# Side-chain replacements in a minibinder for a bacterial lipoprotein

The target is a bacterial lipoprotein, or possibly one domain of it: MINKVRWHKPKTWGLLLIGLLLTGCSTRVIYYWLDTAIIWQLDDYFALSYSQKDLLSREVKGLMAWHRQHELPRYARDLDALAKAIASPMTPAQISTNLDAVQQSLTRTLENTIPRAVRLARTLSDDQVARFMTDRVKRQQERQHDFATQPKEQMLAEFRDKMNKRLVFWIGEVKPAQAPLVAQWAEWQYELMPPWLDFQESWTRELDRLMKQRQSPDFTRELTDLLAEGDGLMDGRFTGYTEQSRQRTVNWLSDMSQSLDLAQRTHLYSLLKGYARDFDQMTGR

The starting minibinder: RPSNESEFWRLAKLFKRKGGELTEDDLREFARRYDVDLDDVRSIGALLKFLDYILNGKPLMQAR

A model of the two together, with the target as the first chain:
């Protein structure tokens, strides 16, 4: 489900860039297998018929061709500019501008994705939808149970560990002076969990309602609203949390950028330049 | 695309049997067992993990 994380905007295809950057592995290989992985996951969800898989394959190929043509050149340019910017500490305003560019990319990708998702959704039987929604509700209940039963200190340790691993990937290591930033991040993630879980529950309930109404002429509009942010859910209460989370993230990234030593800046620079080069090379294909 | 898609499907099955979690040792064992480039195995594994997380899983802030 989309995680309505402010600086990690919605889901679906835009988040693939982040996943590619996190692995450090061949971006070309990941990009080539993406369509197969999407078909695999949706078939697992819905038990797709042959004709539905054929439709999905055509839609994913169209999405990937569009994304290669329209988004990869932007990523190459933006990553190259970011690589130059991290030679010096970045201000909150510079960080915010970069996060806006990511959000705009996710929005454009979502807009291209939604008509394709609607076309597939309208071919689904009631049984396929029920199968999917039963699994979604079960997973939502599992997440709530896990949060309710795990001690706070254990969750904080897991959040710190995950952020430490991200930092090792991006900047090569985490120095003692940076540990307070990691701890602060972990506290903020823990603080966000209850309202996020409430939001996910509301989001899942609304998705269930929409999927049952997938033949409605309103389906495209309502699905678009749900996937974009779901801002109307919970009477807008989650929007306040996402706005706060964005402000915290902007300031945190600015502070982290000030904390980097030369080796860490060089590591980050090399990764960003490498990804920019990879995306530039893939554009002409 | 690589010319043989069986690596993808084999790794996808392993991913599912492992409950959506592939360790580095799992990836090395797979690469050795099926004589597949480890970087390809890592890339496919990361993609499977990413999609599983996005569509089934935890908050992006938590995973990222």
């Amino acid at each position: 489900m989309i995680n309505k994380v402010r600086w990690h905007k919605p889901k679906t295809w835009g988040l693939l860039l982040i996943g590619l950057l996190l692995t450090g592995c061949s971006t070309r290989v990941i990009y080539y297998w993406l369509d197969t992985a999407i078909i695999w996951q949706l078939d697992d969800y819905f038990a797709l018929s042959y004709s539905q898989k054929d439709l999905l394959s055509r839609e994913v190929k169209g999405l990937m061709a569009w994304h290669r043509q329209h988004e990869l050149p932007r990523y190459a340019r933006d990553l190259d500019a970011l690589a130059k910017a991290i030679a010096s500490p970045m201000t909150p305003a510079q960080i915010s501008t970069n996060l806006d560019a990511v959000q705009q990319s996710l929005t454009r990708t979502l807009e291209n994705t939604i008509p394709r998702a609607v076309r597939l959704a309208r071919t689904l039987s009631d049984d396929q939808v029920a199968r999917f929604m039963t699994d979604r509700v079960k997973r939502q209940q599992e997440r709530q149970h896990d949060f309710a039963t795990q001690p706070k200190e254990q969750m904080l340790a897991e959040f710190r560990d995950k952020m430490n691993k991200r930092l090792v990937f991006w900047i090569g290591e985490v120095k003692p002076a940076q540990a307070p930033l990691v701890a602060q991040w972990a506290e903020w993630q823990y603080e966000l969990m209850p309202p996020w879980l409430d939001f996910q529950e509301s989001w899942t309930r609304e998705l269930d309602r929409l999927m049952k109404q997938r033949q409605s002429p309103d389906f495209t509009r309502e699905l678009t609203d749900l996937l974009a942010e779901g801002d109307g859910l919970m009477d807008g209460r989650f929007t306040g949390y996402t706005e706060q989370s964005r402000q915290r993230t902007v300031n945190w990234l600015s502070d982290m950028s000030q904390s980097l030593d030369l080796a860490q800046r060089t590591h980050l620079y090399s990764l960003l330049k490498g990804y920019a080069r990879d995306f530039d090379q893939m554009t002409g294909r | 695309r690589p010319s043989n898609e069986s690596e993808f499907w084999r790794l996808a099955k392993l991913f599912k049997r492992k409950g959506g979690e592939l360790t580095e040792d799992d990836l090395r064992e797979f690469a050795r067992r099926y004589d597949v480039d480890l970087d390809d195995v890592r890339s496919i594994g990361a993609l499977l993990k990413f999609l599983d997380y996005i569509l089934n899983g935890k908050p992006l802030m938590q995973a990222r």

All structures and binding effects here, however plausible, are computed rather than measured.

## The tail and the helical contacts

Would R64Y disrupt binding to the target? No, it is predicted to enhance binding. At the binder's tip, Arg64 offers only a backbone hydrogen bond to target Arg166. Tyr64 keeps that bond and also rests against target Gly19, Leu22, Thr23 and Arg166, suggesting that a ring suits this largely nonpolar patch. The variant becomes the incumbent, the design on which further replacements are made.

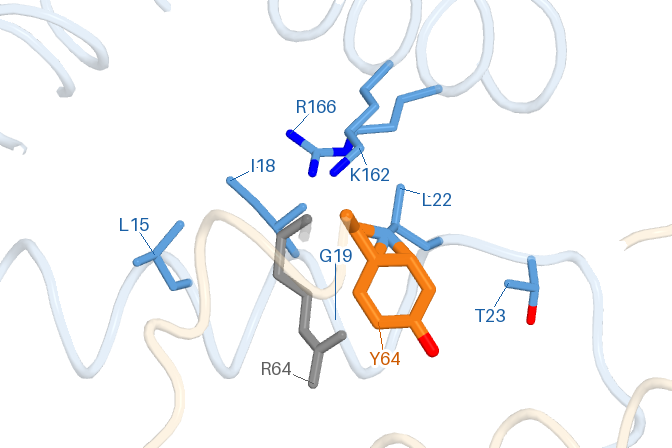
R64Y, with the old side chain gray, the new one orange, and target residues including Leu22, Thr23 and Arg166 blue. Throughout, dashed lines are the polar contacts of just the one model drawn; the text counts only contacts that most of the models share.

Can you tell whether R1K with L48E improves affinity? Predicted affinity drops sharply, and the variant cannot be placed reliably on the target. In the incumbent, Arg1 only grazes target Tyr32, while Leu48 in helix 3 lies against target Trp40. Putting a charge on that aromatic surface is the likelier problem, though the pair does not isolate it.

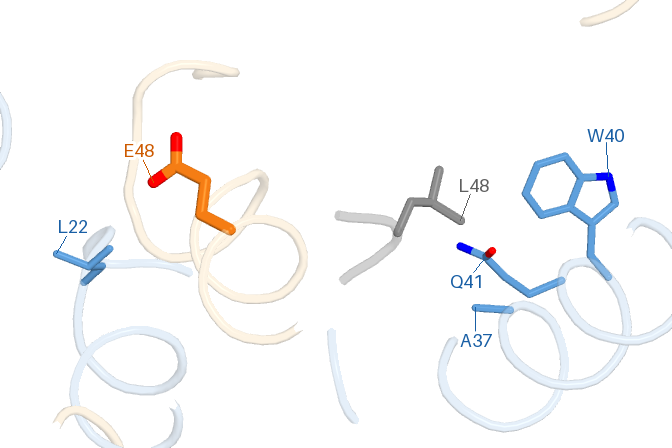
L48E, with the variant laid onto the incumbent's pose, near target Ala37, Trp40 and Gln41.

What would you expect from E5H? Expect roughly unchanged binding. Glutamate and histidine at this position in binder helix 1 both touch target Trp33, so the negative charge seems dispensable. The incumbent keeps Glu5.

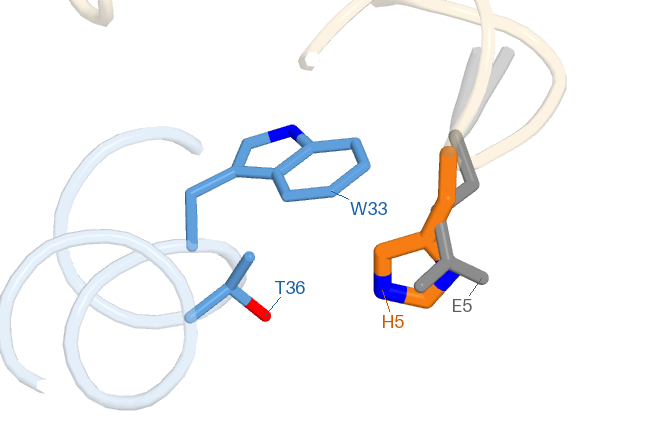
E5H beside target Trp33 and Thr36.

Does L47P enhance binding? No, it greatly reduces predicted binding. Binder Leu47 nestles among target Ile30, Trp33, Leu34 and Ala37, whereas the proline variant has no dependable modelled placement. Proline has a shorter reach and lacks the backbone NH that helices use, so it probably damages both the contact and helix 3. Leu47 stays.

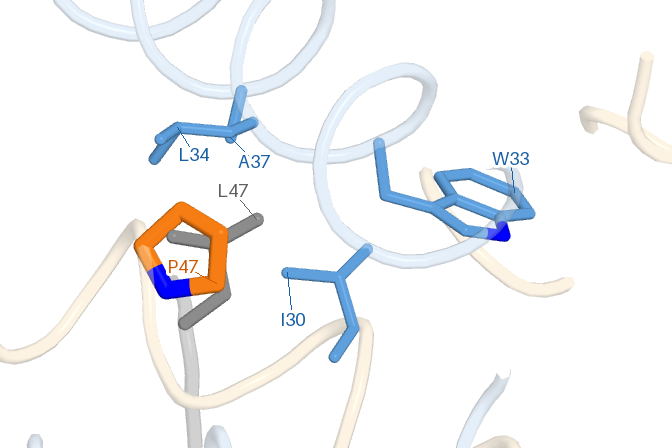
L47P among target Ile30, Trp33, Leu34 and Ala37.

Would A12L with D52Y make a stronger or a weaker candidate? Much weaker, by prediction, with no trustworthy bound arrangement. The binder's small Ala12 sits against target Trp40, and its Asp52 forms a hydrogen bond with target Tyr45 and a salt bridge with target Arg139. Leucine may crowd the first site, and tyrosine removes the charge at the second. Either could be responsible, and neither is kept.

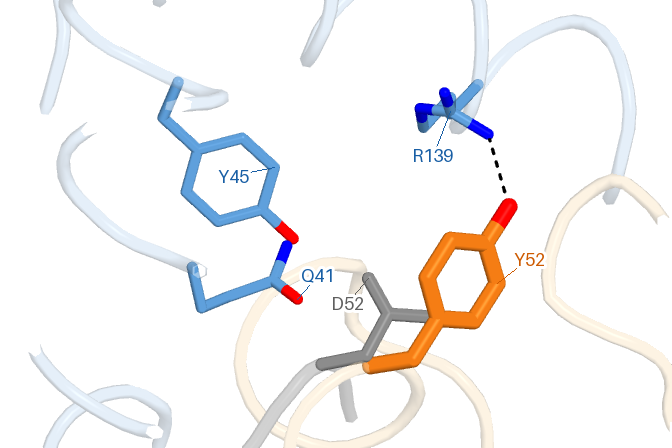
D52Y near target Gln41, Tyr45 and Arg139.

## Around the target's tryptophans

Would M61W disrupt binding? No, modelled binding is greatly enhanced. Met61 in the binder's tail touches target Gln189, Met193 and Trp196. Trp61 lies against target Leu192 and Trp196 and adds hydrogen bonds to target Gln189 and, through its backbone, Arg166. An indole combines a broad nonpolar face with a hydrogen-bond donor, which plausibly suits this mixed site. This variant is the new incumbent.

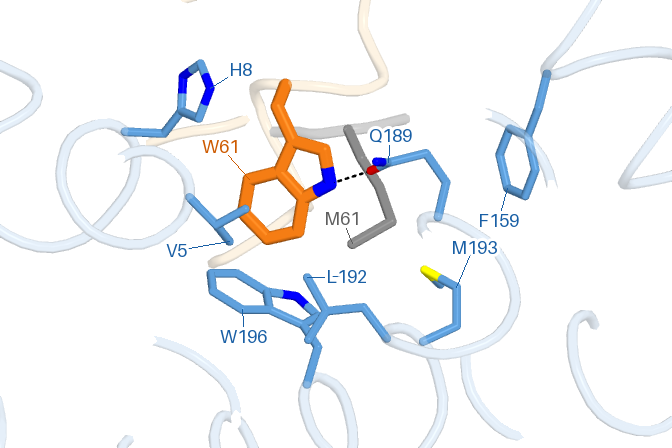
M61W with target Gln189, Leu192, Met193 and Trp196.

Could you say whether I44M improves affinity? Computed affinity falls steeply. Both side chains reach from binder helix 3 to target Trp33. Elsewhere, binder Phe15 loses target Trp40 while other contacts form, so the contacts do not readily explain the size of the loss. Ile44 remains.

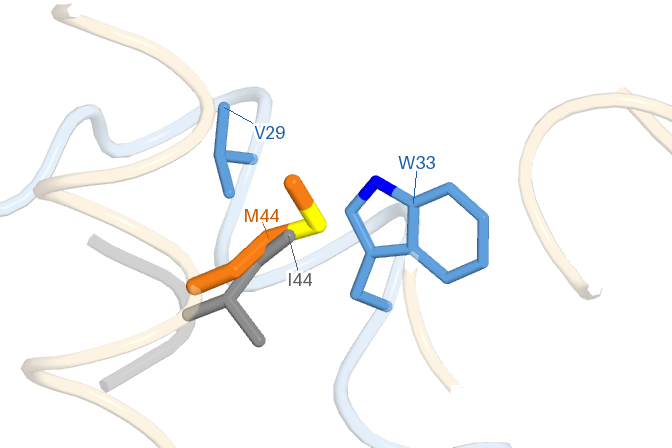
I44M beside target Val29 and Trp33.

What would you expect if L48M were applied? Expect about the same binding. Like leucine, the binder's Met48 leans on target Trp40 and makes a backbone hydrogen bond with target Gln41. Another nonpolar side chain of similar size apparently serves here, but the incumbent retains Leu48.

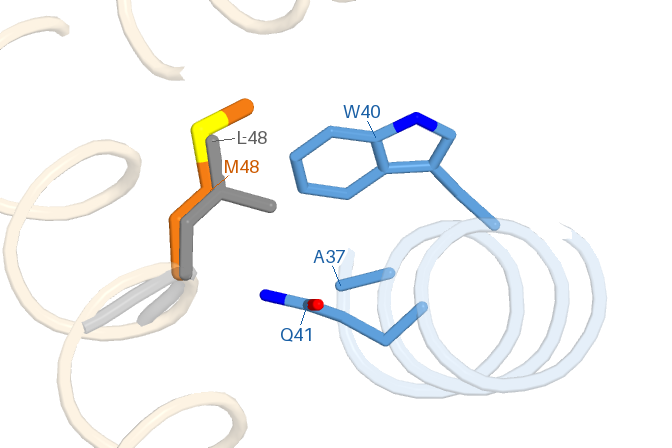
L48M near target Ala37, Trp40 and Gln41.

Does K16E enhance binding? No, predicted binding is much reduced. Lys16 in binder helix 1 forms a salt bridge with target Asp44, and Glu16 instead brings a negative charge close to that aspartate. Turning attraction into repulsion probably accounts for the loss, and the replacement is dropped.

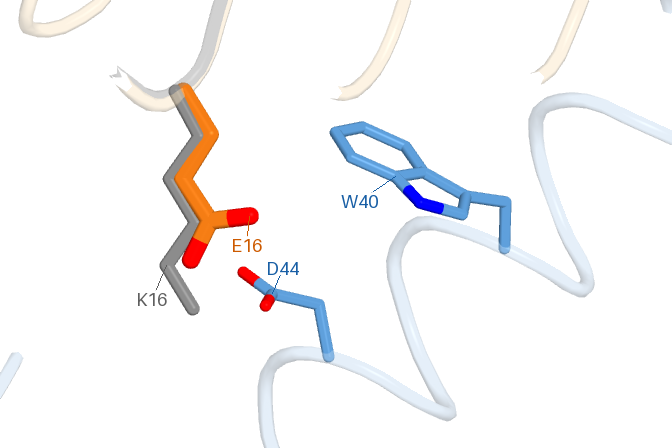
K16E with target Trp40 and Asp44.

Would I54L give a stronger or a weaker candidate? Neither; the two are predicted to be about equivalent. Binder Ile54 touches target Thr12 and Trp13, while Leu54 finds no consistent partner, which suggests those contacts contribute little. The incumbent is unchanged.

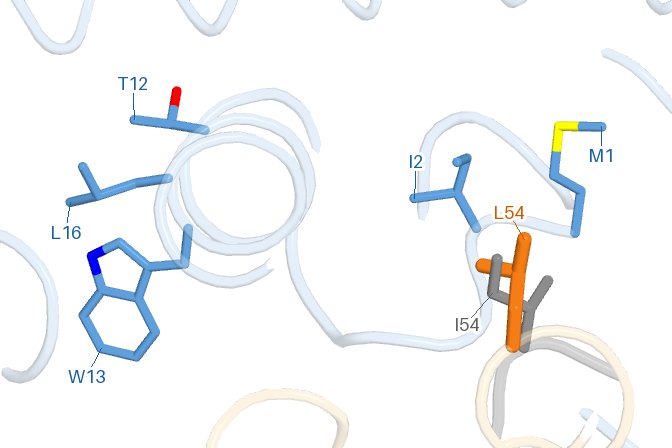
I54L near target Thr12, Trp13 and Leu16.

Would W61Y disrupt binding? Yes, modelled binding is badly disrupted. The binder's Tyr61 touches target Gln189 and Leu192, but loses tryptophan's contact with target Trp196 and its hydrogen bonds to target Gln189 and Arg166. Binder Gly57 also loses its backbone bond to target Trp196. An aromatic ring alone seems insufficient, and the indole's size and donor geometry probably matter. Trp61 stays.

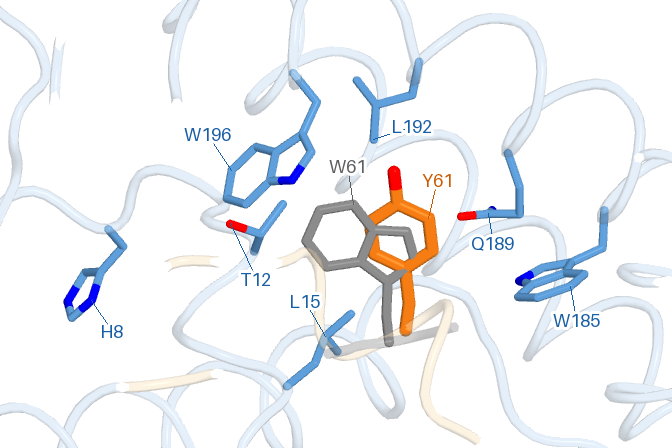
W61Y with target Gln189, Leu192 and Trp196.

## The helical face and its flanking loops

Can you judge whether L51F improves affinity? Predicted affinity holds roughly steady. Binder Leu51 meets target Ala37, Ile38 and Gln41. Phe51 also reaches target Leu34, but binder Leu47 gives up that same contact, so the ring may merely redistribute the packing. Leu51 is retained.

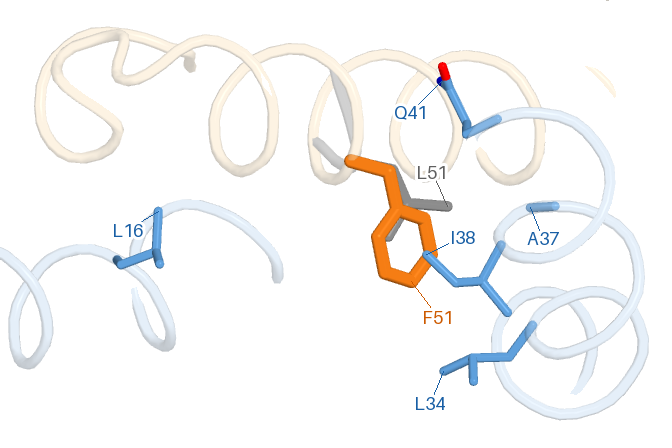
L51F among target Leu34, Ala37, Ile38 and Gln41.

What would you expect from N4W together with G57S? Expect far weaker binding. Binder Asn4 rests on target Trp33, which Trp4 only brushes. Binder Gly57 makes a backbone hydrogen bond to target Trp196, whereas Ser57 just skims target Arg136, Arg143, Trp196 and Gln200. Glycine may permit a loop shape that serine resists, but the two effects cannot be separated. Neither replacement is kept.

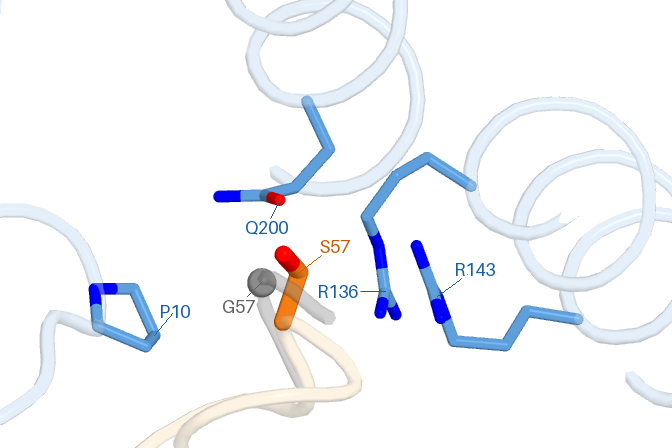
G57S near target Arg136, Arg143 and Gln200.

Does S3V enhance binding? Yes, it enhances predicted binding. Ser3 in the binder's opening loop has no lasting target contact, and Val3 lightly touches target Trp33 as binder Asn4 and Glu5 leave it. Binder Asp40, Leu47 and Trp61 gain contacts with target Val29, Ile30 and Thr12, respectively. Valine's own contact explains little, so the benefit may be indirect. The variant becomes the incumbent.

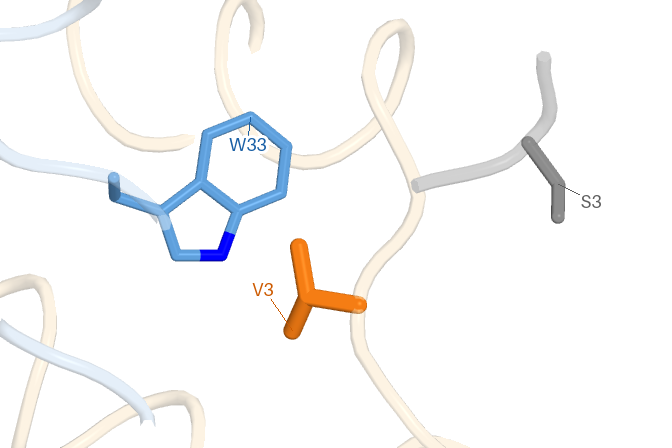
S3V beside target Trp33, with the old binder laid onto the new pose.

Would W9Y with K16R be a stronger or a weaker candidate? Stronger, the prediction suggests. The binder's Tyr9 covers target Thr36 and Trp40, as Trp9 does. Its Arg16 preserves the salt bridge with target Asp44, though it loses lysine's contact with target Trp40 and approaches the like charge of target Arg139. These contacts leave the gain unexplained, and neither replacement can be credited alone. Both are carried forward.

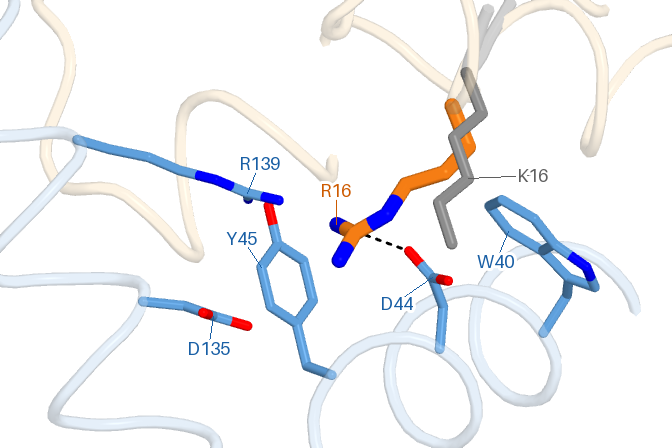
K16R with target Trp40, Asp44 and Arg139.

## The whole interface

The best design combines S3V, W9Y, K16R, M61W and R64Y, and is predicted to bind far better than the start: RPVNESEFYRLAKLFRRKGGELTEDDLREFARRYDVDLDDVRSIGALLKFLDYILNGKPLWQAY

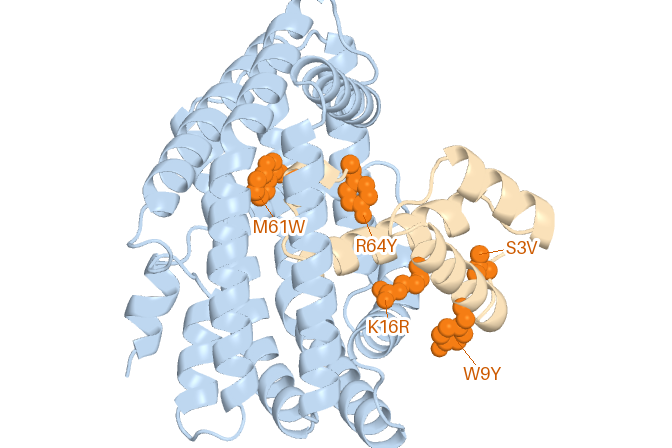
The final complex, with the target pale blue, the binder pale orange, and side chains that differ from the start as orange spheres.

The predictions favor a nonpolar face on binder helix 3, where Ile44, Leu47, Leu48, Leu51 and Leu55 follow the target from Ile30 to Tyr45, and where binder Asp52 and Asn56 add hydrogen bonds to that tyrosine. Methionine is tolerated at binder position 48 and phenylalanine at 51. Helix 1 contributes aromatic Phe8 and Tyr9, small Ala12, and a positive charge at 16 facing target Asp44. In the binder's loops, the favored choices are valine at 3, tyrosine at 64 and especially tryptophan at 61, beside target Gln189 and Trp196.

The same predictions argue against giving the binder methionine at 44, proline at 47, glutamate at 16 or tyrosine at 61. L48E, A12L, D52Y, N4W and G57S also warrant caution, although each fares poorly as part of a pair and its own share is unknown.